# Nanobody variants against a Flavobacteriaceae LTXXQ motif family protein

The starting design was a 126-residue nanobody that lay against a mostly helical surface of its target, an LTXXQ motif family protein from Flavobacteriaceae. All structures and effects on binding were computed, so they are plausible estimates rather than measurements.

Target sequence: MKQTILILITALISTVGFSQNRDDHHEKIKTLKVAYITEKLNLTQTEAQKFWPIYNTFEDSYDALRDASSAKRKNIDVDNLTENEAKILINEMRELSNKRHQLFQKYMTDLLTVLPAKKVVLLKKVEDDFKRKMFEEYKNRHKKSKKTP

Starting design: QVQLVESGGGLVQAGGSLRLSCAASGRTSSIKMMGWYRQAPGKQRELVAAILDEGDTGYGDFVKGRFTISRGNAKNTVYLQMNSLSVEDTAVYYCAAIAYVRYPGDPGGTYYRIYWGQGTQVTVSS

Modelled complex:
Amino acid sequence: MKQTILILITALISTVGFSQNRDDHHEKIKTLKVAYITEKLNLTQTEAQKFWPIYNTFEDSYDALRDASSAKRKNIDVDNLTENEAKILINEMRELSNKRHQLFQKYMTDLLTVLPAKKVVLLKKVEDDFKRKMFEEYKNRHKKSKKTP
Amino acid sequence: QVQLVESGGGLVQAGGSLRLSCAASGRTSSIKMMGWYRQAPGKQRELVAAILDEGDTGYGDFVKGRFTISRGNAKNTVYLQMNSLSVEDTAVYYCAAIAYVRYPGDPGGTYYRIYWGQGTQVTVSS
Repeated sequence: MKQTILILITALISTVGFSQNRDDHHEKIKTLKVAYITEKLNLTQTEAQKFWPIYNTFEDSYDALRDASSAKRKNIDVDNLTENEAKILINEMRELSNKRHQLFQKYMTDLLTVLPAKKVVLLKKVEDDFKRKMFEEYKNRHKKSKKTP
Repeated sequence: QVQLVESGGGLVQAGGSLRLSCAASGRTSSIKMMGWYRQAPGKQRELVAAILDEGDTGYGDFVKGRFTISRGNAKNTVYLQMNSLSVEDTAVYYCAAIAYVRYPGDPGGTYYRIYWGQGTQVTVSS
């Protein structure tokens, strides 16, 4: 069967209902992601040792940019913006886009120093597969909760 | 830094059992998951079994109830009890630990890392 990590995720997710906060849930997902990508990208021991710091640094930096942007939007009353306020907001949005692009370029450069290019290309697919499998397991868990009153 | 030392591999007849052990040392409080991967020659590395720091366990589909992962009393040792072994289980088995390492104020810090043992050979003869 091709779904070894899926069954592992399913078993782990079915007990997640005892988690008491969002931080524990995020930690569990990140831990499962490390296990999944390590397997599906077929990382050697040396590759995995070098890959994960690069991956973690990029993800943390990208999330920080996203979180800063979200915090700014939370404080904006869009219906009552002046034209000048709107121009300032547009410039900030363009700067954020440029910063994300620069992060991604450095990320690709760094990945290519430690992985063959074929694995770097495959990484995107493996990430998308993980997201899809997590979403499918989330849906199945909600079905189970309804079935087991 | 986390170091992993495996033991318990060897030669066994089909239908037999083996128990693998993995002892972790170093910054073991940072470990979030310990587990076992395996790799046969010419094949991809497969996740066999995992145990999270809160005790939840999971298994690869090919395990089919034959293997059990557990943690020792000290929490830094994990075991893989492998029963009903077949020739398809022949592989090098690697202990792995996924650890969260965070250094406040360190821009080069690594949040999740994976550490490996050297591997232990399991050979199942028919």

With each chain numbered sequentially, binder Met33 (CDR1) and Ile98 (CDR3) covered a patch formed by target Thr31, Val34 and Ala35. Nearby, binder Lys32 and Glu54 formed salt bridges with target Glu27 and Lys28, respectively. Framework residues, including Tyr37 and Trp116, extended the interface over target Thr38, Glu39, Asn42 and Gln45. Each mutant was built on and compared with the parent sequence, the best design at that point.

## 1. I98M and Y100R

In CDR3, Ile98 rested on target Thr31, Val34 and Ala35, while Tyr100 grazed target Glu27. Predicted affinity fell sharply with I98M and Y100R, and both were discarded. The mutant could not be placed reliably, leaving no contacts to explain the loss.

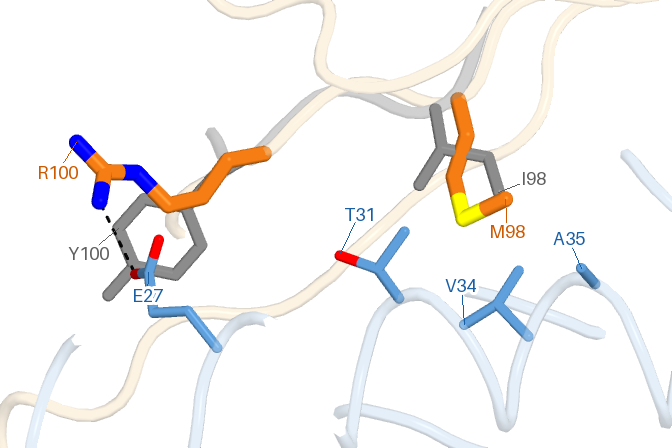
I98M and Y100R near target Glu27, Thr31, Val34 and Ala35, with old side chains gray, new ones orange and target residues blue. Only one of the repeated predictions is pictured each time, with dashes for its possible hydrogen bonds; the discussion ignores those that don't recur across predictions.

## 2. E54D and R113N

Glu54 in CDR2 paired with target Lys28, and Arg113 in CDR3 brushed target Pro53. Together, E54D and R113N seemed to help predicted binding, and both entered the parent sequence. Asp54 kept the salt bridge and Asn113 hydrogen-bonded to the backbone of target Gln49, although binder Ile114 left target Ala48. The new bond may have contributed, but neither mutation was tested alone.

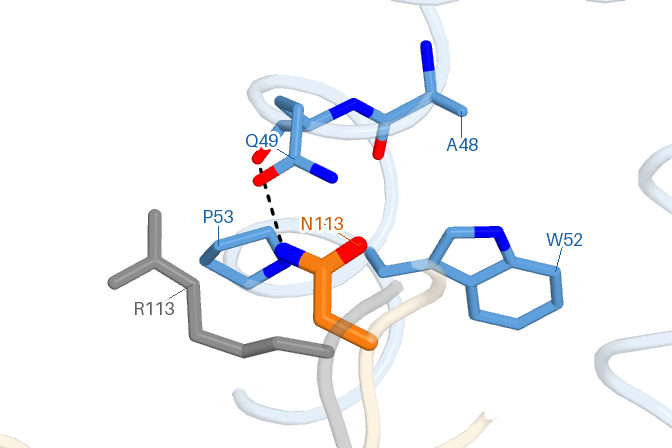
R113N near target Ala48, Gln49, Trp52 and Pro53.

## 3. M33L

Met33 in CDR1 spanned target Thr31 and Ala35. With M33L, the binder ended up with weaker predicted binding, so methionine stayed. Leu33 touched only target Thr31, suggesting that the shorter, branched side chain could not cover both residues.

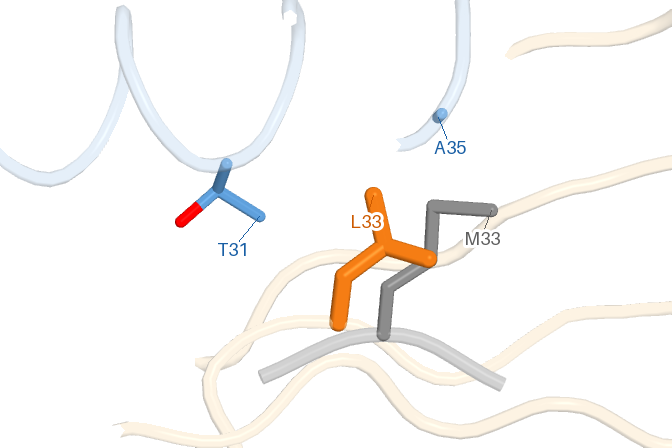
M33L beside target Thr31 and Ala35.

## 4. I98L

Binder Ile98 sat against target Thr31, Val34 and Ala35. Computed affinity dropped steeply with I98L, which was rejected. No dependable binding arrangement emerged. Since leucine matches isoleucine in size, the site probably depended on isoleucine's branching near the backbone, which methionine also lacks.

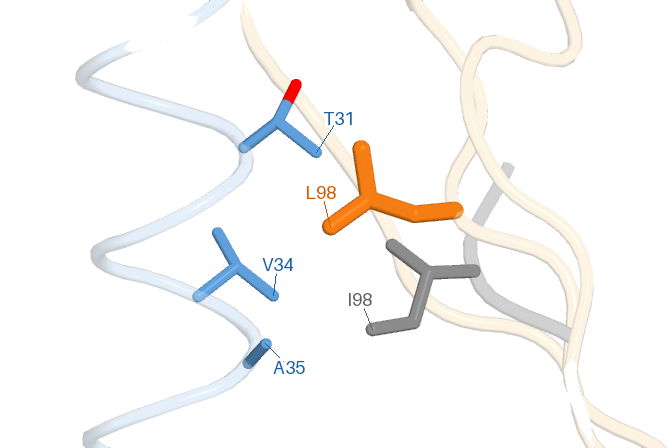
I98L beside target Thr31, Val34 and Ala35.

## 5. D56Y

In the parent sequence, Asp56 of CDR2 formed a salt bridge with target Lys28. The D56Y change seemed to hurt modelled binding and was dropped. Tyr56 lay against target Ala11, while binder Tyr37 and Leu47 lost their packing against target Glu39. New contacts near the target's N-terminus apparently did not make up for the lost charge pair.

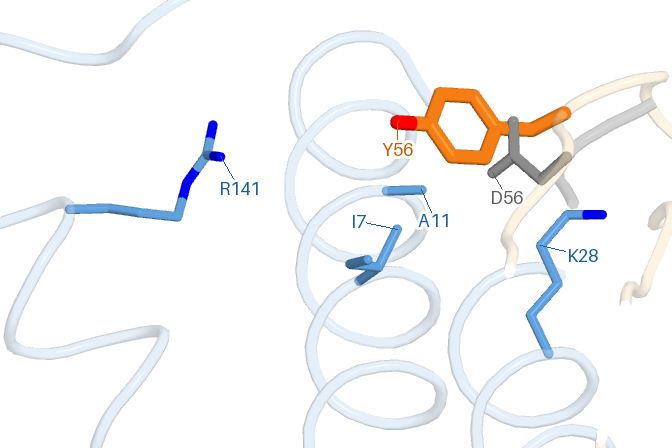
D56Y with target Ile7, Ala11, Lys28 and Arg141.

## 6. Y100S and G109R

Neither Tyr100 nor Gly109, both in CDR3, contacted the target consistently. With Y100S and G109R, the binder was predicted to bind better, and both were carried forward. The binder shifted: Arg109 formed a salt bridge with target Asp60, Tyr103 hydrogen-bonded to the backbone of target Thr57, and Tyr111 met target Trp52. Some contacts with target Glu39 and Asn56 were lost. The charge pair plausibly helped, although Ser100, still without a partner, may have influenced the loop's shape.

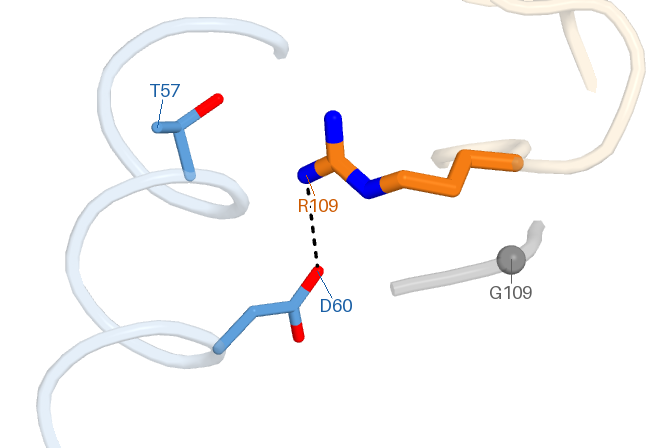
G109R near target Thr57 and Asp60.

## 7. Y112F and I114L

In CDR3, Tyr112 hydrogen-bonded to target Glu27 and touched target Lys30, while Ile114 touched target Thr38 and bonded through its backbone to target Gln49. Predicted affinity went down with Y112F and I114L, and neither was kept. Phe112 added packing against target Thr31 and Leu114 against target Val34, but both hydrogen bonds disappeared. Either mutation could have been responsible.

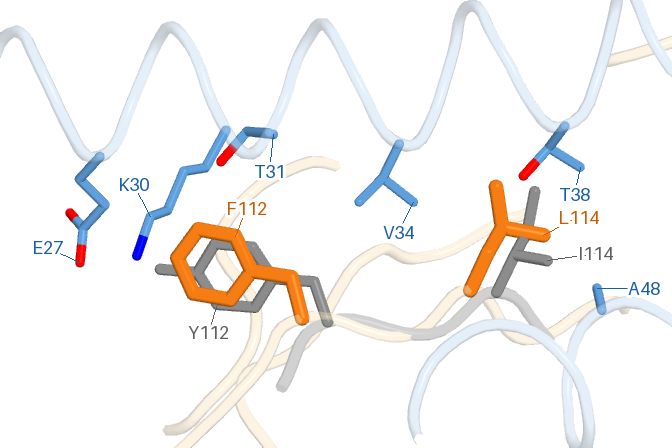
Y112F and I114L among target Glu27, Lys30, Thr31, Val34 and Thr38.

## 8. D56L and N113F

Binder Asp56 paired with target Lys28, while binder Asn113 contacted target Gln49 and Trp52. D56L with N113F appeared to weaken computed binding, so the parent sequence stood. Leu56 touched target Ala11 and Phe113 touched target Pro53. Trading a salt bridge and a hydrogen bond for nonpolar contacts was probably costly, even though binder Asp53 now paired with target Lys28.

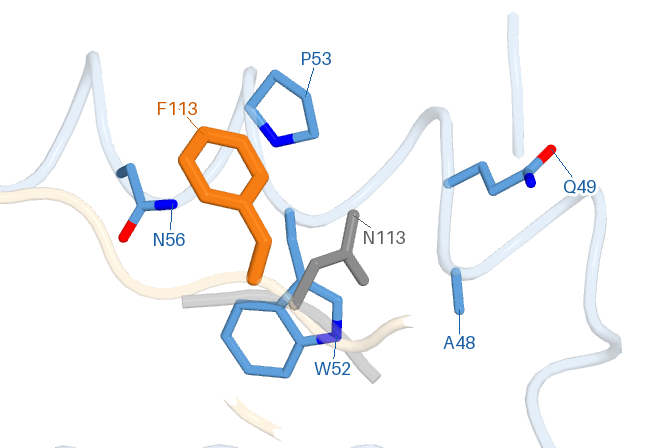
N113F near target Gln49, Trp52, Pro53 and Asn56.

## 9. R109Y

Arg109 in CDR3 held the salt bridge to target Asp60. R109Y left the binder with poorer predicted binding, and arginine was retained. Tyr109 found no lasting partner, supporting the inference that positive charge was useful opposite this acidic residue.

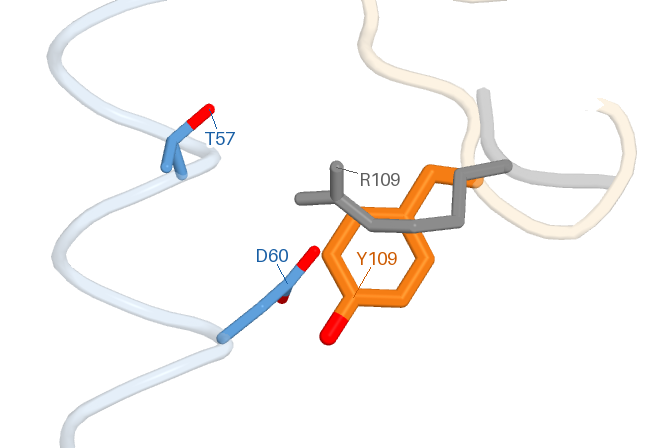
R109Y near target Thr57 and Asp60.

## 10. Y103W and I114V

In CDR3, Tyr103 lay on target Pro53 and hydrogen-bonded to target Thr57, while Ile114 touched target Thr38. Modelled affinity declined with Y103W and I114V, and both were set aside. Trp103 kept the proline contact without the hydrogen bonds, and Val114 kept its backbone bond to target Gln49 but no longer reached the threonine. The missing hydroxyl, the shorter aliphatic chain or both may have mattered.

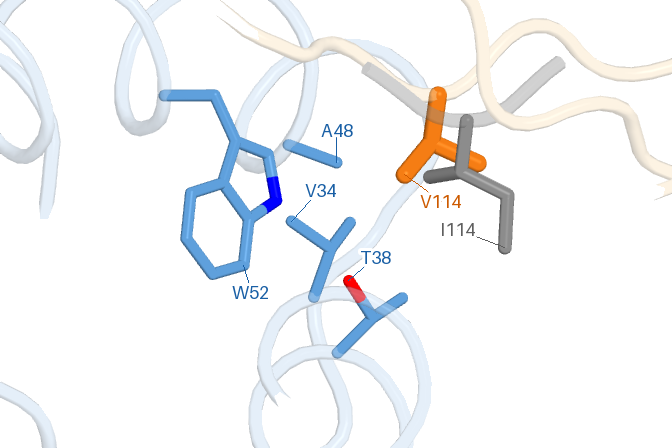
I114V among target Val34, Thr38, Ala48 and Trp52.

## 11. Y111N

Tyr111 in CDR3 nestled against target Trp52, Pro53 and Asn56. The Y111N change seemed to hurt predicted binding and was not adopted. Asn111 still touched target Asn56 and hydrogen-bonded to target Asp60, but binder Asn113 and Ile114 lost their bonds to target Gln49. The aromatic ring probably both covered the target surface and positioned the neighbouring loop residues.

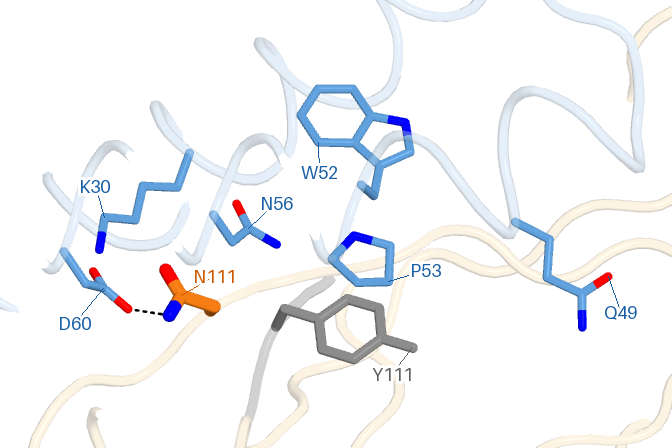
Y111N near target Gln49, Trp52, Pro53, Asn56 and Asp60.

## 12. Y112L

Binder Tyr112 lay against target Glu27 and Lys30, hydrogen-bonding to the former. With Y112L, the binder ended up with stronger predicted binding and became the parent sequence. Leu112 gave up that bond and settled against target Lys30, Thr31 and Val34. Binder Tyr103 and Arg109 gained hydrogen bonds to target Asn56 and Thr57, respectively. A compact aliphatic side chain may have fitted this helix face better than a ring.

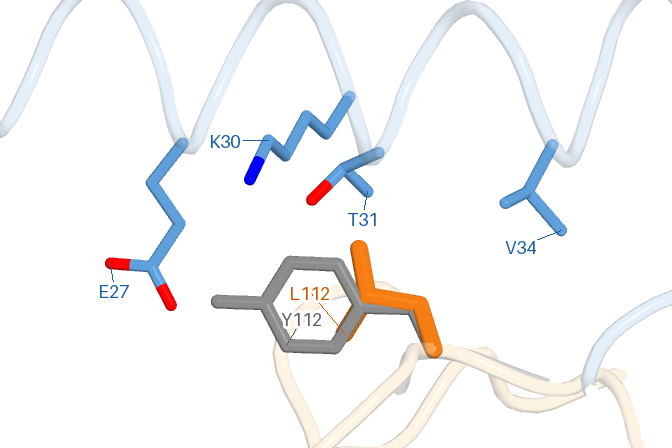
Y112L beside target Glu27, Lys30, Thr31 and Val34.

## 13. N113R

Binder Asn113 hydrogen-bonded to the backbone of target Gln49 and touched target Trp52. Computed affinity was lower with N113R, so asparagine remained. Arg113 merely rested against target Gln49, and binder Tyr111 lost contact with target Trp52. As with phenylalanine, the larger side chain apparently could not reproduce the short amide's bonding geometry.

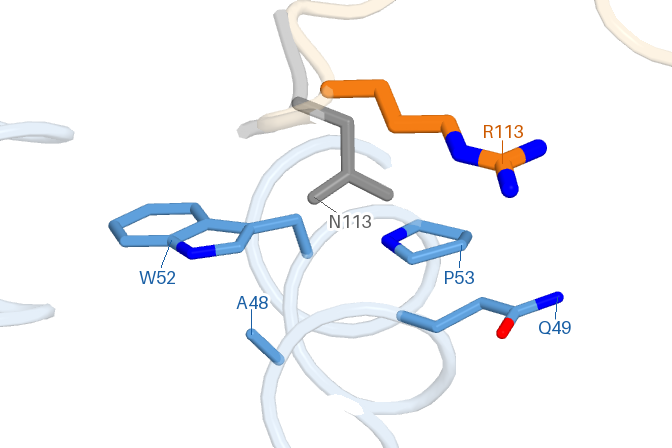
N113R near target Ala48, Gln49, Trp52 and Pro53.

## 14. Y59A

Tyr59 in CDR2 skimmed target Gln3, Thr4 and Ile5. The Y59A change seemed to do little to predicted binding and was not kept. Ala59 grazed target Thr4 and Ile7, and two CDR3 hydrogen bonds to target Asn56 disappeared without evident cost. The ring probably contributed little.

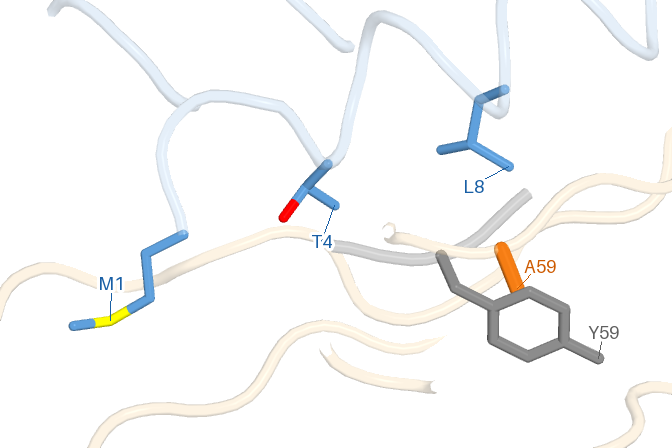
Y59A near target Met1, Thr4 and Leu8.

## 15. T57W and G58W

In CDR2, Thr57 and Gly58 both brushed target Leu8, and Gly58 also approached target Thr4. With T57W and G58W, the binder was expected to bind about as well as before, and the parent sequence was retained. Trp57 met target Lys147, Thr148 and Pro149, while Trp58 met target Leu32, Lys133, Met134 and Glu137. Binder Asp61 also paired with target Lys133. The contacts did not explain the lack of gain.

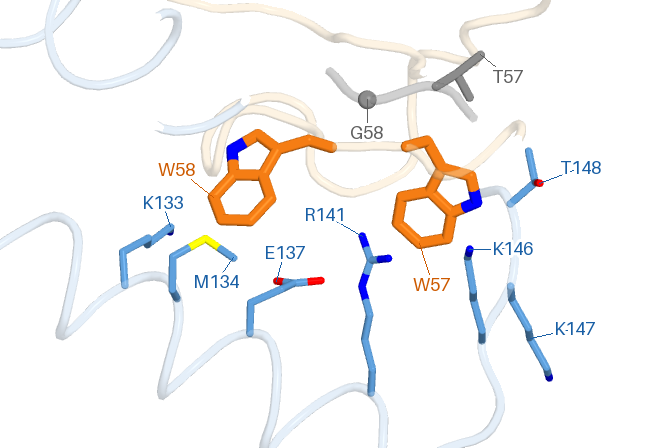
T57W and G58W with target Lys133, Met134, Glu137, Lys147 and Thr148.

## 16. G58L

Binder Gly58 made only marginal contact with target Thr4 and Leu8. Predicted affinity stayed roughly flat with G58L, which was not carried forward. Leu58 leaned on target Leu8, suggesting that this position had room for bulk but gained little from it.

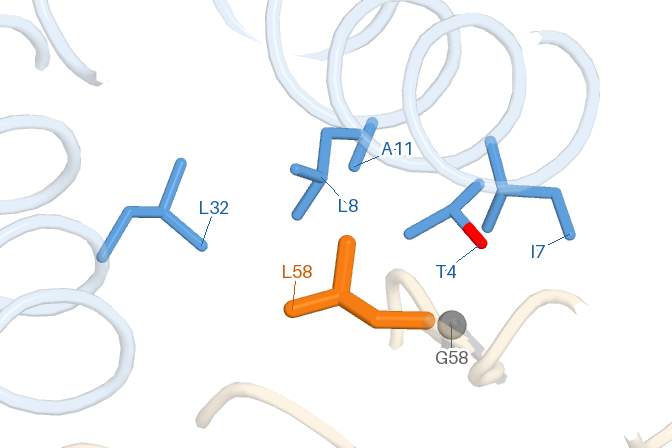
G58L near target Thr4, Ile7, Leu8, Ala11 and Leu32.

## 17. T110S and Y115H

In CDR3, the backbone of Thr110 hydrogen-bonded to target Asn56, and Tyr115 lightly touched target Gln49. T110S and Y115H seemed to make little difference to modelled binding, and neither was adopted. Neither new residue held a persistent target contact, and some neighbouring hydrogen bonds were lost, suggesting that these were dispensable.

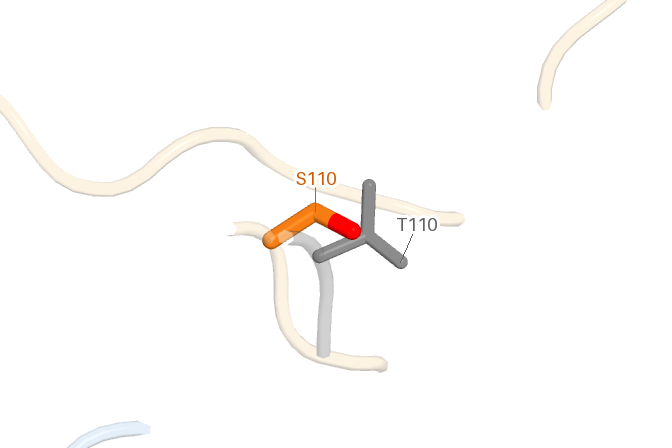
T110S, with no target residue close enough to be drawn.

## Final design and target preferences

The best design was mutant 12, carrying E54D, Y100S, G109R, Y112L and R113N. It was predicted to bind far better than the starting design, with a confidently modelled interface.

Final sequence: QVQLVESGGGLVQAGGSLRLSCAASGRTSSIKMMGWYRQAPGKQRELVAAILDDGDTGYGDFVKGRFTISRGNAKNTVYLQMNSLSVEDTAVYYCAAIASVRYPGDPGRTYLNIYWGQGTQVTVSS

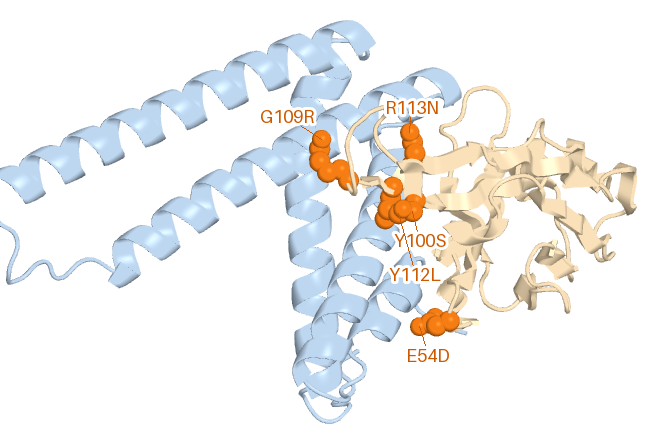
The final complex, with the target pale blue, the binder pale orange and side chains that differ from the start as orange spheres.

The predictions favored closely fitted nonpolar side chains over target Thr31, Val34 and Ala35: isoleucine at binder position 98 above all, methionine at 33 and leucine at 112. Along target Gln49 to Asp60, they favored a short amide at binder position 113, an aromatic ring at 111 and a positive charge at 109. Aspartate was preferred at binder position 56, opposite target Lys28. Binder Tyr103 and Ile114 also appeared worth keeping, although each was altered only in double mutants.

The changes to avoid were reshaping Ile98, shortening Met33, removing the Tyr111 ring and replacing the polar partners at binder positions 56, 109 and 113 with hydrophobic or aromatic residues. Adding bulk at binder positions 57 and 58, or removing it at 59, offered no predicted advantage.